# Side-chain replacements in a minibinder against a DeoR-family regulator

A methionine beside a strand near the C-terminus marks this binding site on a DeoR-family transcriptional regulator from Bacilli. The 93-residue minibinder pairs its third strand with that target strand and lays its first helix alongside. All structures and binding effects here are predictions, not measurements, and may be mistaken.

Target sequence: MLTEERQQIILDLLNKQNVVHLHQLCELLNASESTIRRDLSQLDKEGKLTRIHGGAKRKYTVEREFAYHEKTVKNIHSKEEVGKIAASLVEEGDTIFIDAGTTTLKMIPYLKEKKIRVVTNGIHHSLALSEEGINTYLLGGQLKEGTKAIIGPSAQMQLEQYRFRKAFLGMNGVDPEFGYTTPDEDEAMIKRLAIARSSQSFVCVDNTKFGKVSFCKVADIEDCDLVTIELTDGQLAATSEKTMIYQKETK

Starting binder, the first lead: VDLDRLERRFRNAFERLQSESNEVEALIEEDKEPGLVRLGVDRIDKRGEPLSYTIYLPKELKDAMERFAKEYAEKAERDDKRGKKKRDRYRVR

Computed backbone of the complex, before any changes:
Amino acid sequence: MLTEERQQIILDLLNKQNVVHLHQLCELLNASESTIRRDLSQLDKEGKLTRIHGGAKRKYTVEREFAYHEKTVKNIHSKEEVGKIAASLVEEGDTIFIDAGTTTLKMIPYLKEKKIRVVTNGIHHSLALSEEGINTYLLGGQLKEGTKAIIGPSAQMQLEQYRFRKAFLGMNGVDPEFGYTTPDEDEAMIKRLAIARSSQSFVCVDNTKFGKVSFCKVADIEDCDLVTIELTDGQLAATSEKTMIYQKETK
Amino acid sequence: VDLDRLERRFRNAFERLQSESNEVEALIEEDKEPGLVRLGVDRIDKRGEPLSYTIYLPKELKDAMERFAKEYAEKAERDDKRGKKKRDRYRVR
Repeated sequence: MLTEERQQIILDLLNKQNVVHLHQLCELLNASESTIRRDLSQLDKEGKLTRIHGGAKRKYTVEREFAYHEKTVKNIHSKEEVGKIAASLVEEGDTIFIDAGTTTLKMIPYLKEKKIRVVTNGIHHSLALSEEGINTYLLGGQLKEGTKAIIGPSAQMQLEQYRFRKAFLGMNGVDPEFGYTTPDEDEAMIKRLAIARSSQSFVCVDNTKFGKVSFCKVADIEDCDLVTIELTDGQLAATSEKTMIYQKETK
Repeated sequence: VDLDRLERRFRNAFERLQSESNEVEALIEEDKEPGLVRLGVDRIDKRGEPLSYTIYLPKELKDAMERFAKEYAEKAERDDKRGKKKRDRYRVR
């Protein structure tokens, strides 16, 4: 068995179980303790797991919020693929909510052919939707400069008056144990309300958000379907036990 | 996990695929990871552009997925004989 294949099996198991033990890995992989210890040490050095006594545990990272520009430059291709899948979930005649986010923004070019109503709290989203000729409602309220999301009590009151068939949400962290999370309380409130006001909700993220935990919990994994790209079988197993996952595959 | 709720969400997703696609490929596999069940989707949109992805569900919903796929194939066959609508296609590998 190639070292890379063995290490991926370790990571996949860890994502399913949260903790793996040395003897378990030796038995599963038919490998010596020294071989497995080296693998765990290398993966720990690479930041892919956390070593503990007699094994390893799943790593999660408490993320700091990044500026909009940094998010936009990263993972453009992955965001486009996720956005395309998410847009395909929108049906003719739907009334939907689209959250302010760089990944959800990529949905909008693919909505052109649909006769729908969209409510959004994203400035960039409202402009893009209008350019596509889509019936667009932009929430009113305070504009958060860093993310360009509209937030606050006025936006919340407007959301409370609406009912959506579907909501499409960005997220900063997706973790099978800790749920869907984001760093800002005001953005979290908008996301929570959008979920509560929707018949079905979809979290749209690229794979870089997996295993990350931010300050504010938005929802449990079970509360939303997940639209994503390039999760490993271990990551899929841990999460697909709890919800539906729509994923772009690579070969 | 509330499997009844997930089954309803999957039924809605499956019905959505049927209403908007020219081609849907169904592939139900349980082989790569314990507890994974998947449905492959290959669509061609109104502009002729391809879209492909996979839907993943808990293994406990495998029978429900197979039941929905069978129900759909039977309905599409009846509709084709009556000339009502263009049928969706299913491909099982």

1. The R9→K/R43→E/L57→P candidate is predicted to bind far worse than the current lead. On the binder's first helix, R9 forms a salt bridge with target D225 and hydrogen bonds to target T243 and the E222 backbone; lysine keeps only the bridge. On the third strand, proline loosens the contact with target M244 and removes a backbone NH, while binder position 43 only grazes target S88 either way. The binder shifts, and no single replacement can be blamed.

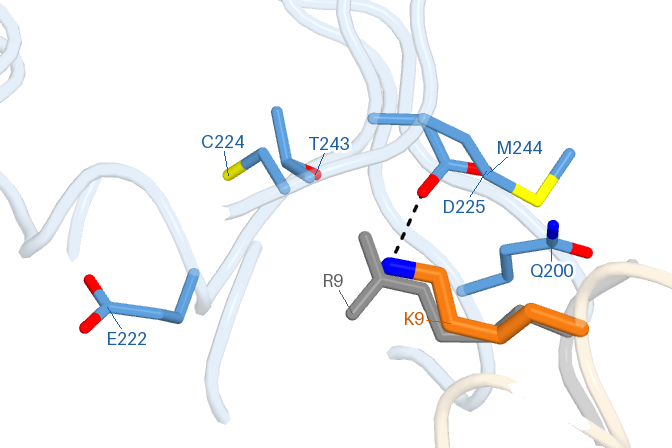
R9→K near target E222, D225 and T243, with the old side chain gray, the new one orange and target residues blue. These views use one predicted model apiece and draw its polar contacts as dashes; the discussion ignores those that don't recur across predictions.

2. The predicted outcome of R16→K/Y53→W/Y56→R is a large loss of binding. In the current lead, helix residue R16 hydrogen bonds to target Y246. On the third strand, Y53 rests against target I85 and Y246, and Y56 against target L236 and Q247. The candidate cannot be placed reliably on the target, so its new contacts are unknown.

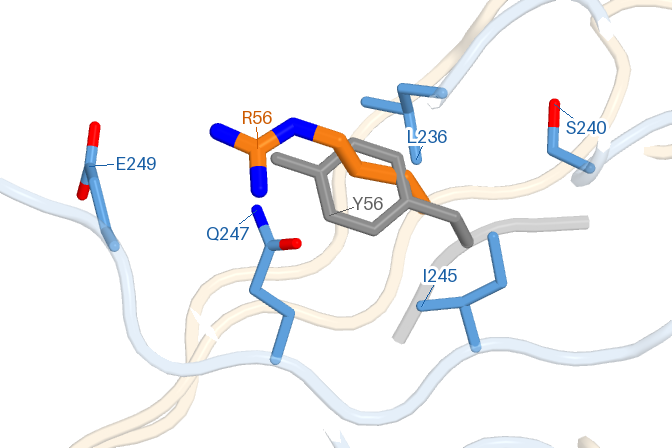
Y56→R with target L236, I245, Q247 and E249.

3. For engagement of the target, L6→F brings a computed loss. Leucine on the first helix sits against target T243, and phenylalanine reaches target K242 and M244 as well. However, binder V1 and F10 lose their contacts with those residues, and binder R9 loses its bond to the target E222 backbone. The larger ring appears to crowd out its neighbors.

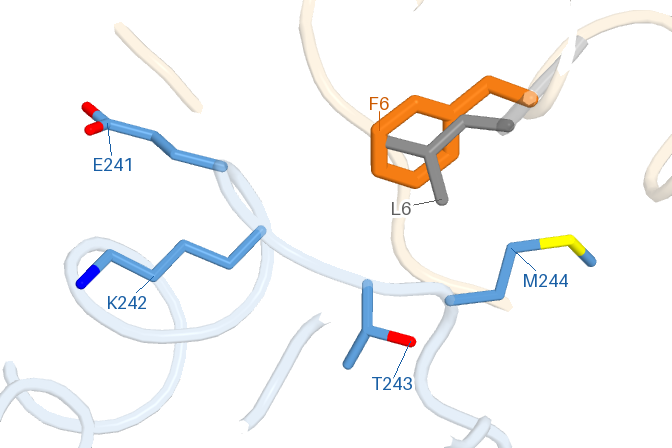
L6→F with target K242, T243 and M244.

4. The binder receives L6→S/K46→N/Y53→W, and predicted binding declines steeply. Serine offers target T243 less nonpolar surface, asparagine cannot keep the binder loop's salt bridge to target E92, and tryptophan needs more room beside target I85 and Y246. Any of these could contribute, but the modelled complex is too uncertain to tell.

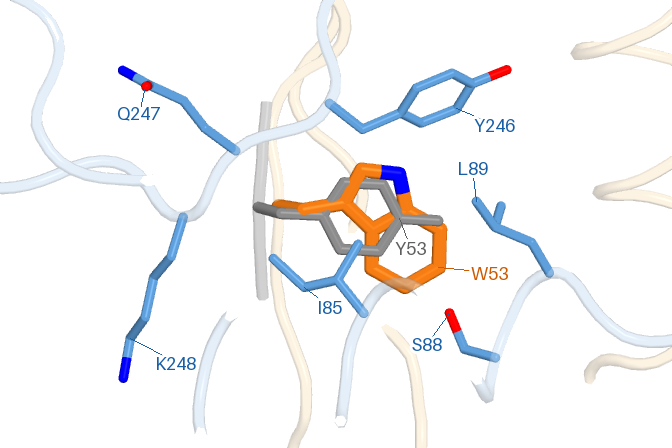
Y53→W with target I85, L89 and Y246.

5. All told, the L51→W candidate is expected to bind about as well as the current lead. This third-strand residue keeps target K84 and I85 and adds target S88. A few contacts form elsewhere, while binder S52 loses a hydrogen bond to target K248. The position seems to tolerate bulk without profiting from it, and leucine stays.

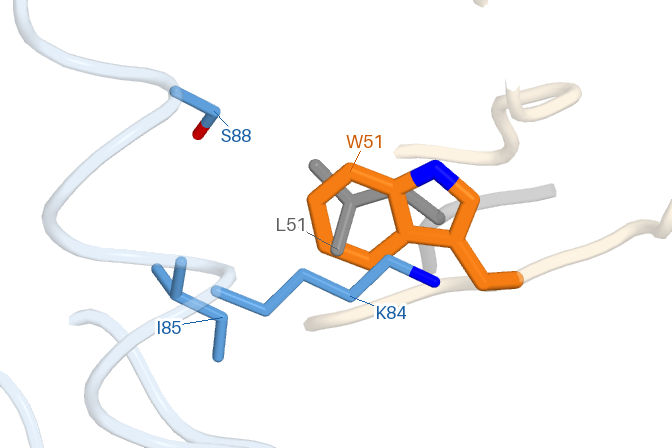
L51→W with target K84, I85 and S88.

6. Y53→V greatly weakens predicted binding. Valine generally suits a strand, but it is probably too short to cover target I85 and Y246 as the tyrosine ring does. This replacement alone is enough to leave the binder without a dependable position on the target.

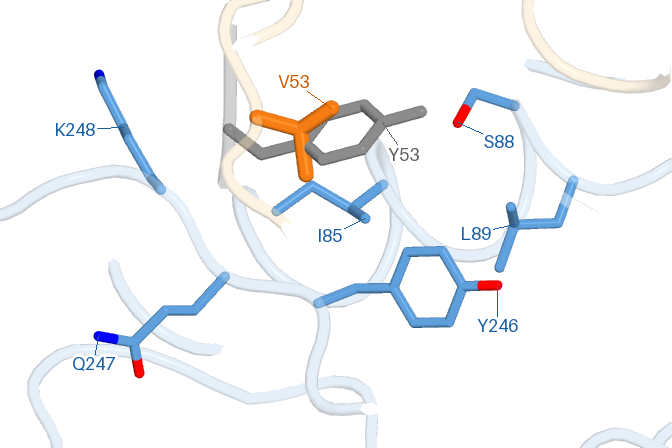
Y53→V with target I85, S88 and Y246.

7. Set against the current lead, R16→Y/E33→T/L57→P is predicted to bind worse. Binder Y16 trades the hydrogen bond to target Y246 for bonds to target K114 and the V90 backbone. T33 removes a negative charge near target D233, although binder D31 now approaches it. Proline again makes only glancing contact with target M244, and binder V1 and L6 again lose their packing, which casts suspicion on proline without isolating it.

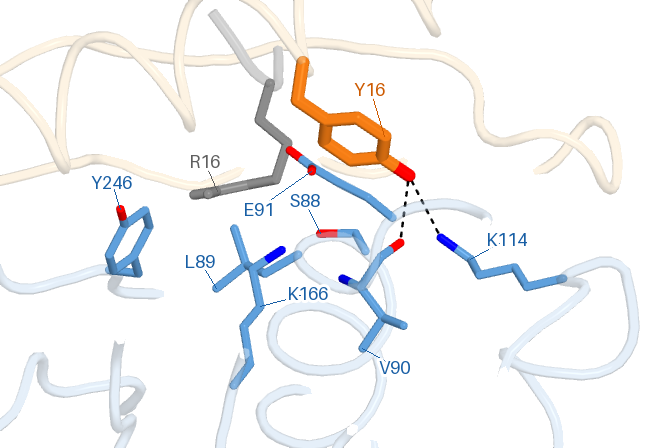
R16→Y with target L89, V90, E91 and K114.

8. The outcome of L6→D is a loss of modelled binding. Aspartate gives up leucine's packing against target T243 and only brushes target K242, forming no salt bridge despite the opposite charge. Binder V1 also leaves that lysine. A short, charged side chain seems a poor substitute for leucine's nonpolar surface.

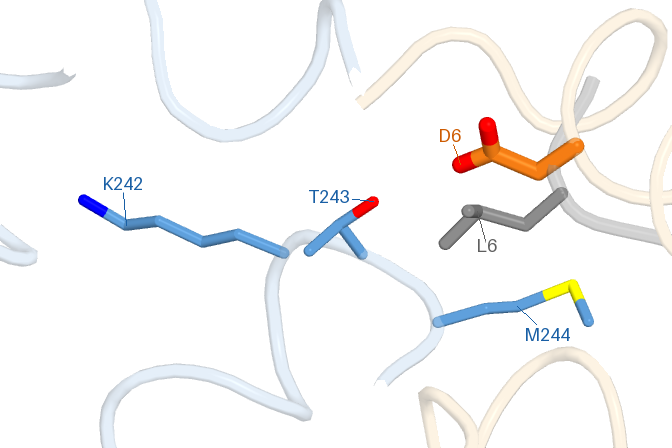
L6→D with target K242, T243 and M244.

9. For engagement of the target, P34→L brings a predicted improvement. Proline in this binder loop hardly reaches target A237, whereas leucine lies against both D233 and A237 on a target helix. Binder I55 also gains contact with target M244. The longer nonpolar side chain probably fills space at the edge of the interface, and this candidate becomes the current lead.

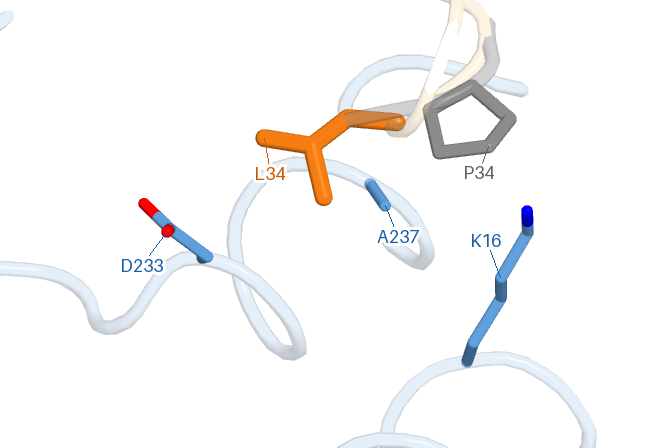
P34→L with target D233 and A237.

10. With L34→Y/Y53→Q/Y56→N, computed binding declines sharply. The loop leucine becomes bulkier, and both third-strand tyrosines become smaller amides. That removes the rings covering target I85 and Y246 on one face of the paired strands and target L236, I245 and Q247 on the other. No trustworthy complex emerges, so the three effects cannot be separated.

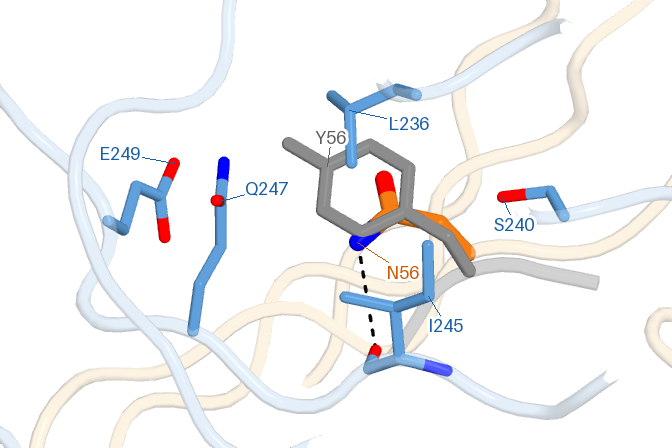
Y56→N with target L236, I245 and Q247.

11. Overall, the Y53→D candidate is predicted to bind far more weakly, and its placement is unresolved. Aspartate removes the ring and would put a charge against target I85 and Y246, where shedding water is likely to be costly. Together with the valine result, this suggests that the patch needs a broad, largely nonpolar side chain.

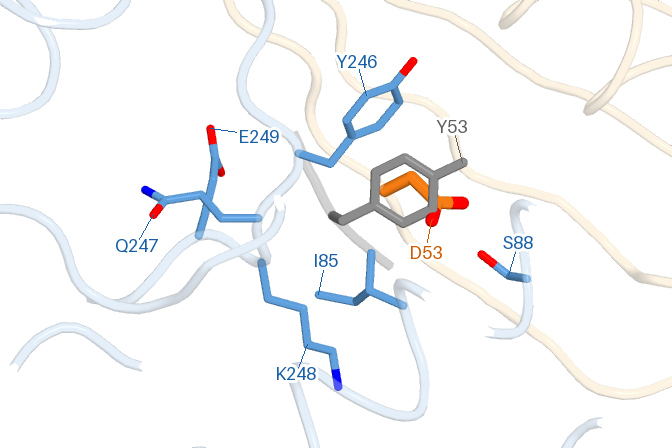
Y53→D with target I85, Y246 and K248.

12. L6→Q/R16→L/K46→Q weakens modelled binding. Binder Q6 exchanges packing against target T243 for hydrogen bonds to the target backbone at E222 and K242. Binder L16 keeps target L89 and E91 but lacks the bond to Y246, and loop position 46 remains peripheral. Binder L34 also slips off target A237, and binder I55 off target M244. The new polar bonds may not repay the lost packing, though no replacement is tested alone.

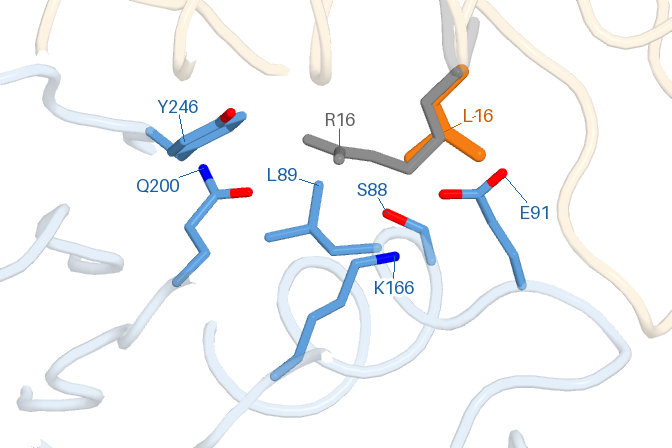
R16→L with target L89, E91 and Y246.

13. Compared with the current lead, R16→V is predicted to bind better. Arginine bonds to target Y246 but holds its positive charge near target K166. Valine gives up both while staying against target L89 and E91. Along the same helix, binder N12, S19 and E20 gain hydrogen bonds to target Q200, E91 and the E92 backbone, respectively. A compact, neutral residue may let the helix settle more favorably, and V16 is carried forward with L34.

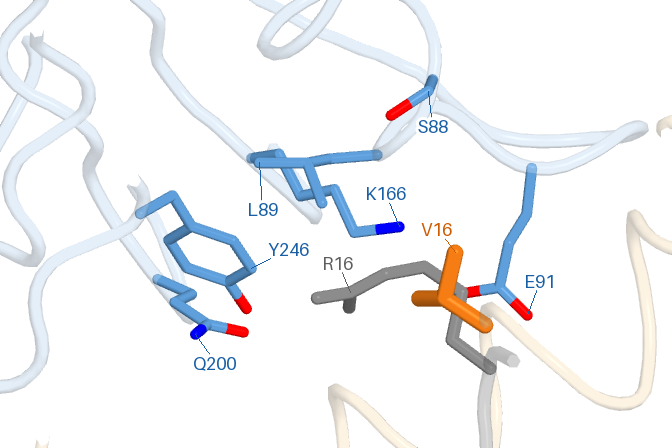
R16→V with target L89, E91, K166 and Q200.

14. The expected outcome of R5→H/F10→N/S52→Q is a large loss of binding. Histidine drops the first helix's salt bridge to target D223. Binder N10 still touches target M244, but now sets a polar amide against a nonpolar side chain, while binder Q52 keeps its backbone bond to target K248. Binder V1 and L6 lose their packing too. The helix replacements look the likelier causes, although neither is isolated.

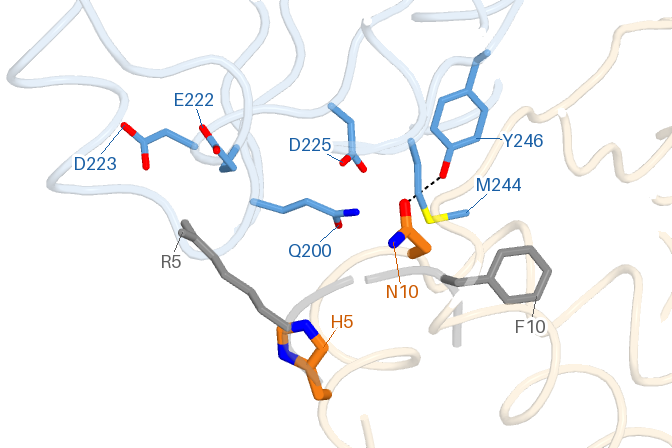
F10→N and R5→H with target E222, D223 and M244.

15. For engagement of the target, E15→R makes no real predicted difference. Glutamate on the first helix scarcely meets target E91. Arginine forms a salt bridge with it, but also approaches the positive target R165, and binder N12 loses its bond to target Q200. Gains and costs plausibly cancel, and E15 stays.

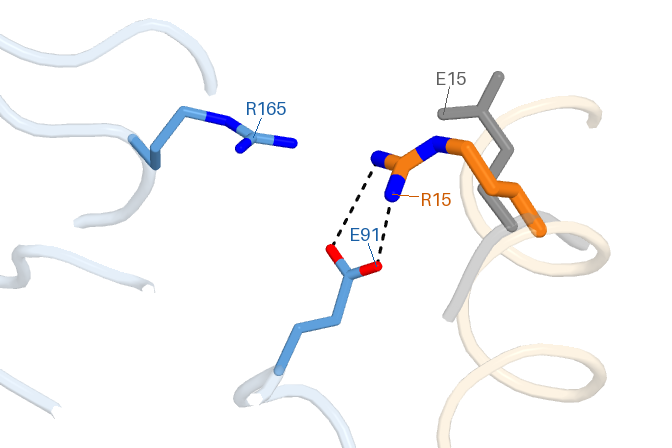
E15→R with target E91 and R165.

16. The binder receives F10→L/R38→K/D88→F, and predicted binding improves. Leucine keeps the contact with target M244. Nearby, binder R9 adds packing against that methionine and a bond to the target D223 backbone, while binder R5 bonds to the target E222 backbone. The smaller residue may make room for these arginines. Binder strand positions 38 and 88 have no lasting target contact before or after, but could act through the fold, so credit remains unassigned. All three replacements enter the current lead.

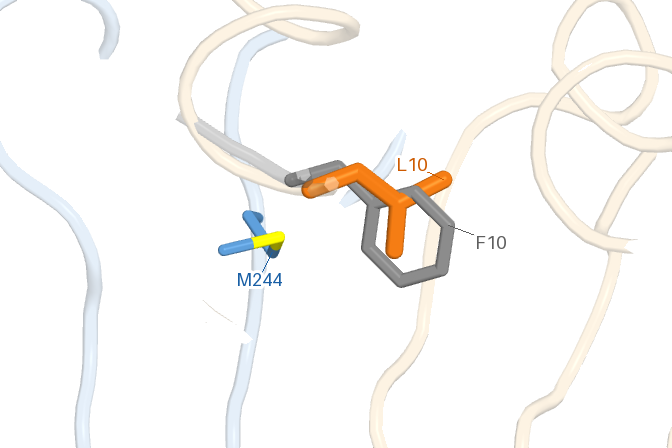
F10→L with target M244.

17. On balance, the V16→A/S19→R/R47→K candidate is computed to bind much like the current lead. Alanine keeps target E91 but no longer reaches target L89. Binder R19 replaces serine's hydrogen bond to target E91 with a salt bridge and also bonds to the target E92 backbone. In a binder loop, K47 still touches target E113 but loses arginine's salt bridge. These exchanges appear to offset one another, and none is kept.

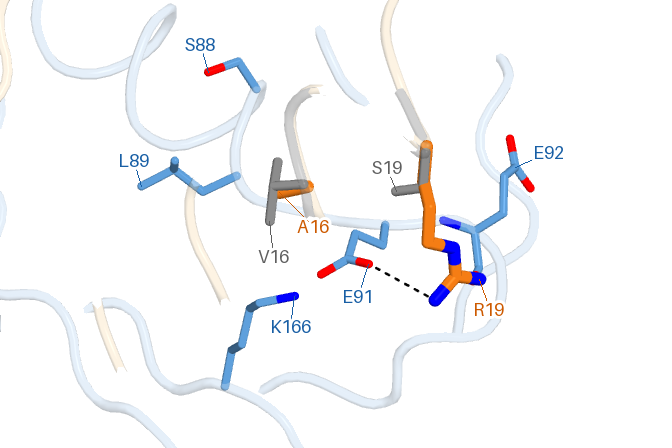
V16→A and S19→R with target L89, E91 and E92.

The best design overall is candidate 16, which carries F10→L/R16→V/P34→L/R38→K/D88→F relative to the start. It is predicted to bind far better than the starting binder, and its interface is modelled with confidence.

Final sequence: VDLDRLERRLRNAFEVLQSESNEVEALIEEDKELGLVKLGVDRIDKRGEPLSYTIYLPKELKDAMERFAKEYAEKAERDDKRGKKKRFRYRVR

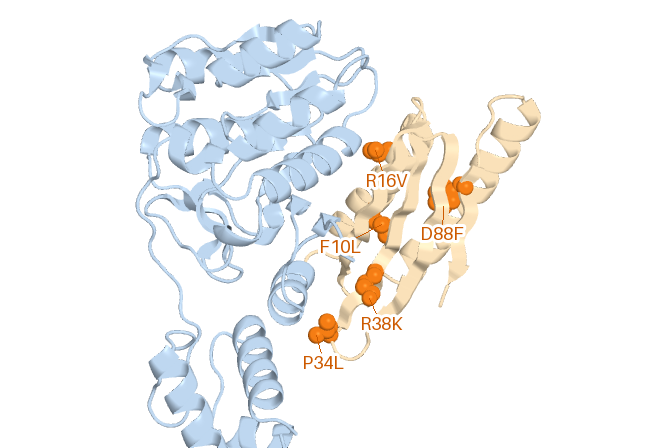
The final complex, with the target pale blue, the binder pale orange and side chains that differ from the start as orange spheres.

The predictions favor a binder strand whose T54 and Y56 pair through the backbone with target Q247 and I245. The clearest side-chain preference is tyrosine at binder position 53, over target I85 and Y246. Binder Y56 covers target L236, and binder L10, I55 and L57 surround target M244 with nonpolar side chains. Binder R9 ties into target D225 and the nearby backbone. Support for these latter positions comes from contacts and combined replacements only.

Around that core, the predictions favor aliphatic residues of moderate size: leucine at binder position 6 against target T243, valine at 16 against target L89 and E91, and leucine at 34 against target D233 and A237. They disfavor valine or aspartate at binder position 53 and phenylalanine or aspartate at 6. Tryptophan at 53, proline at 57 and asparagine at 10 also look best avoided, though each appears only alongside other replacements. Extra bulk at 51 or a new salt bridge from 15 brings no predicted gain.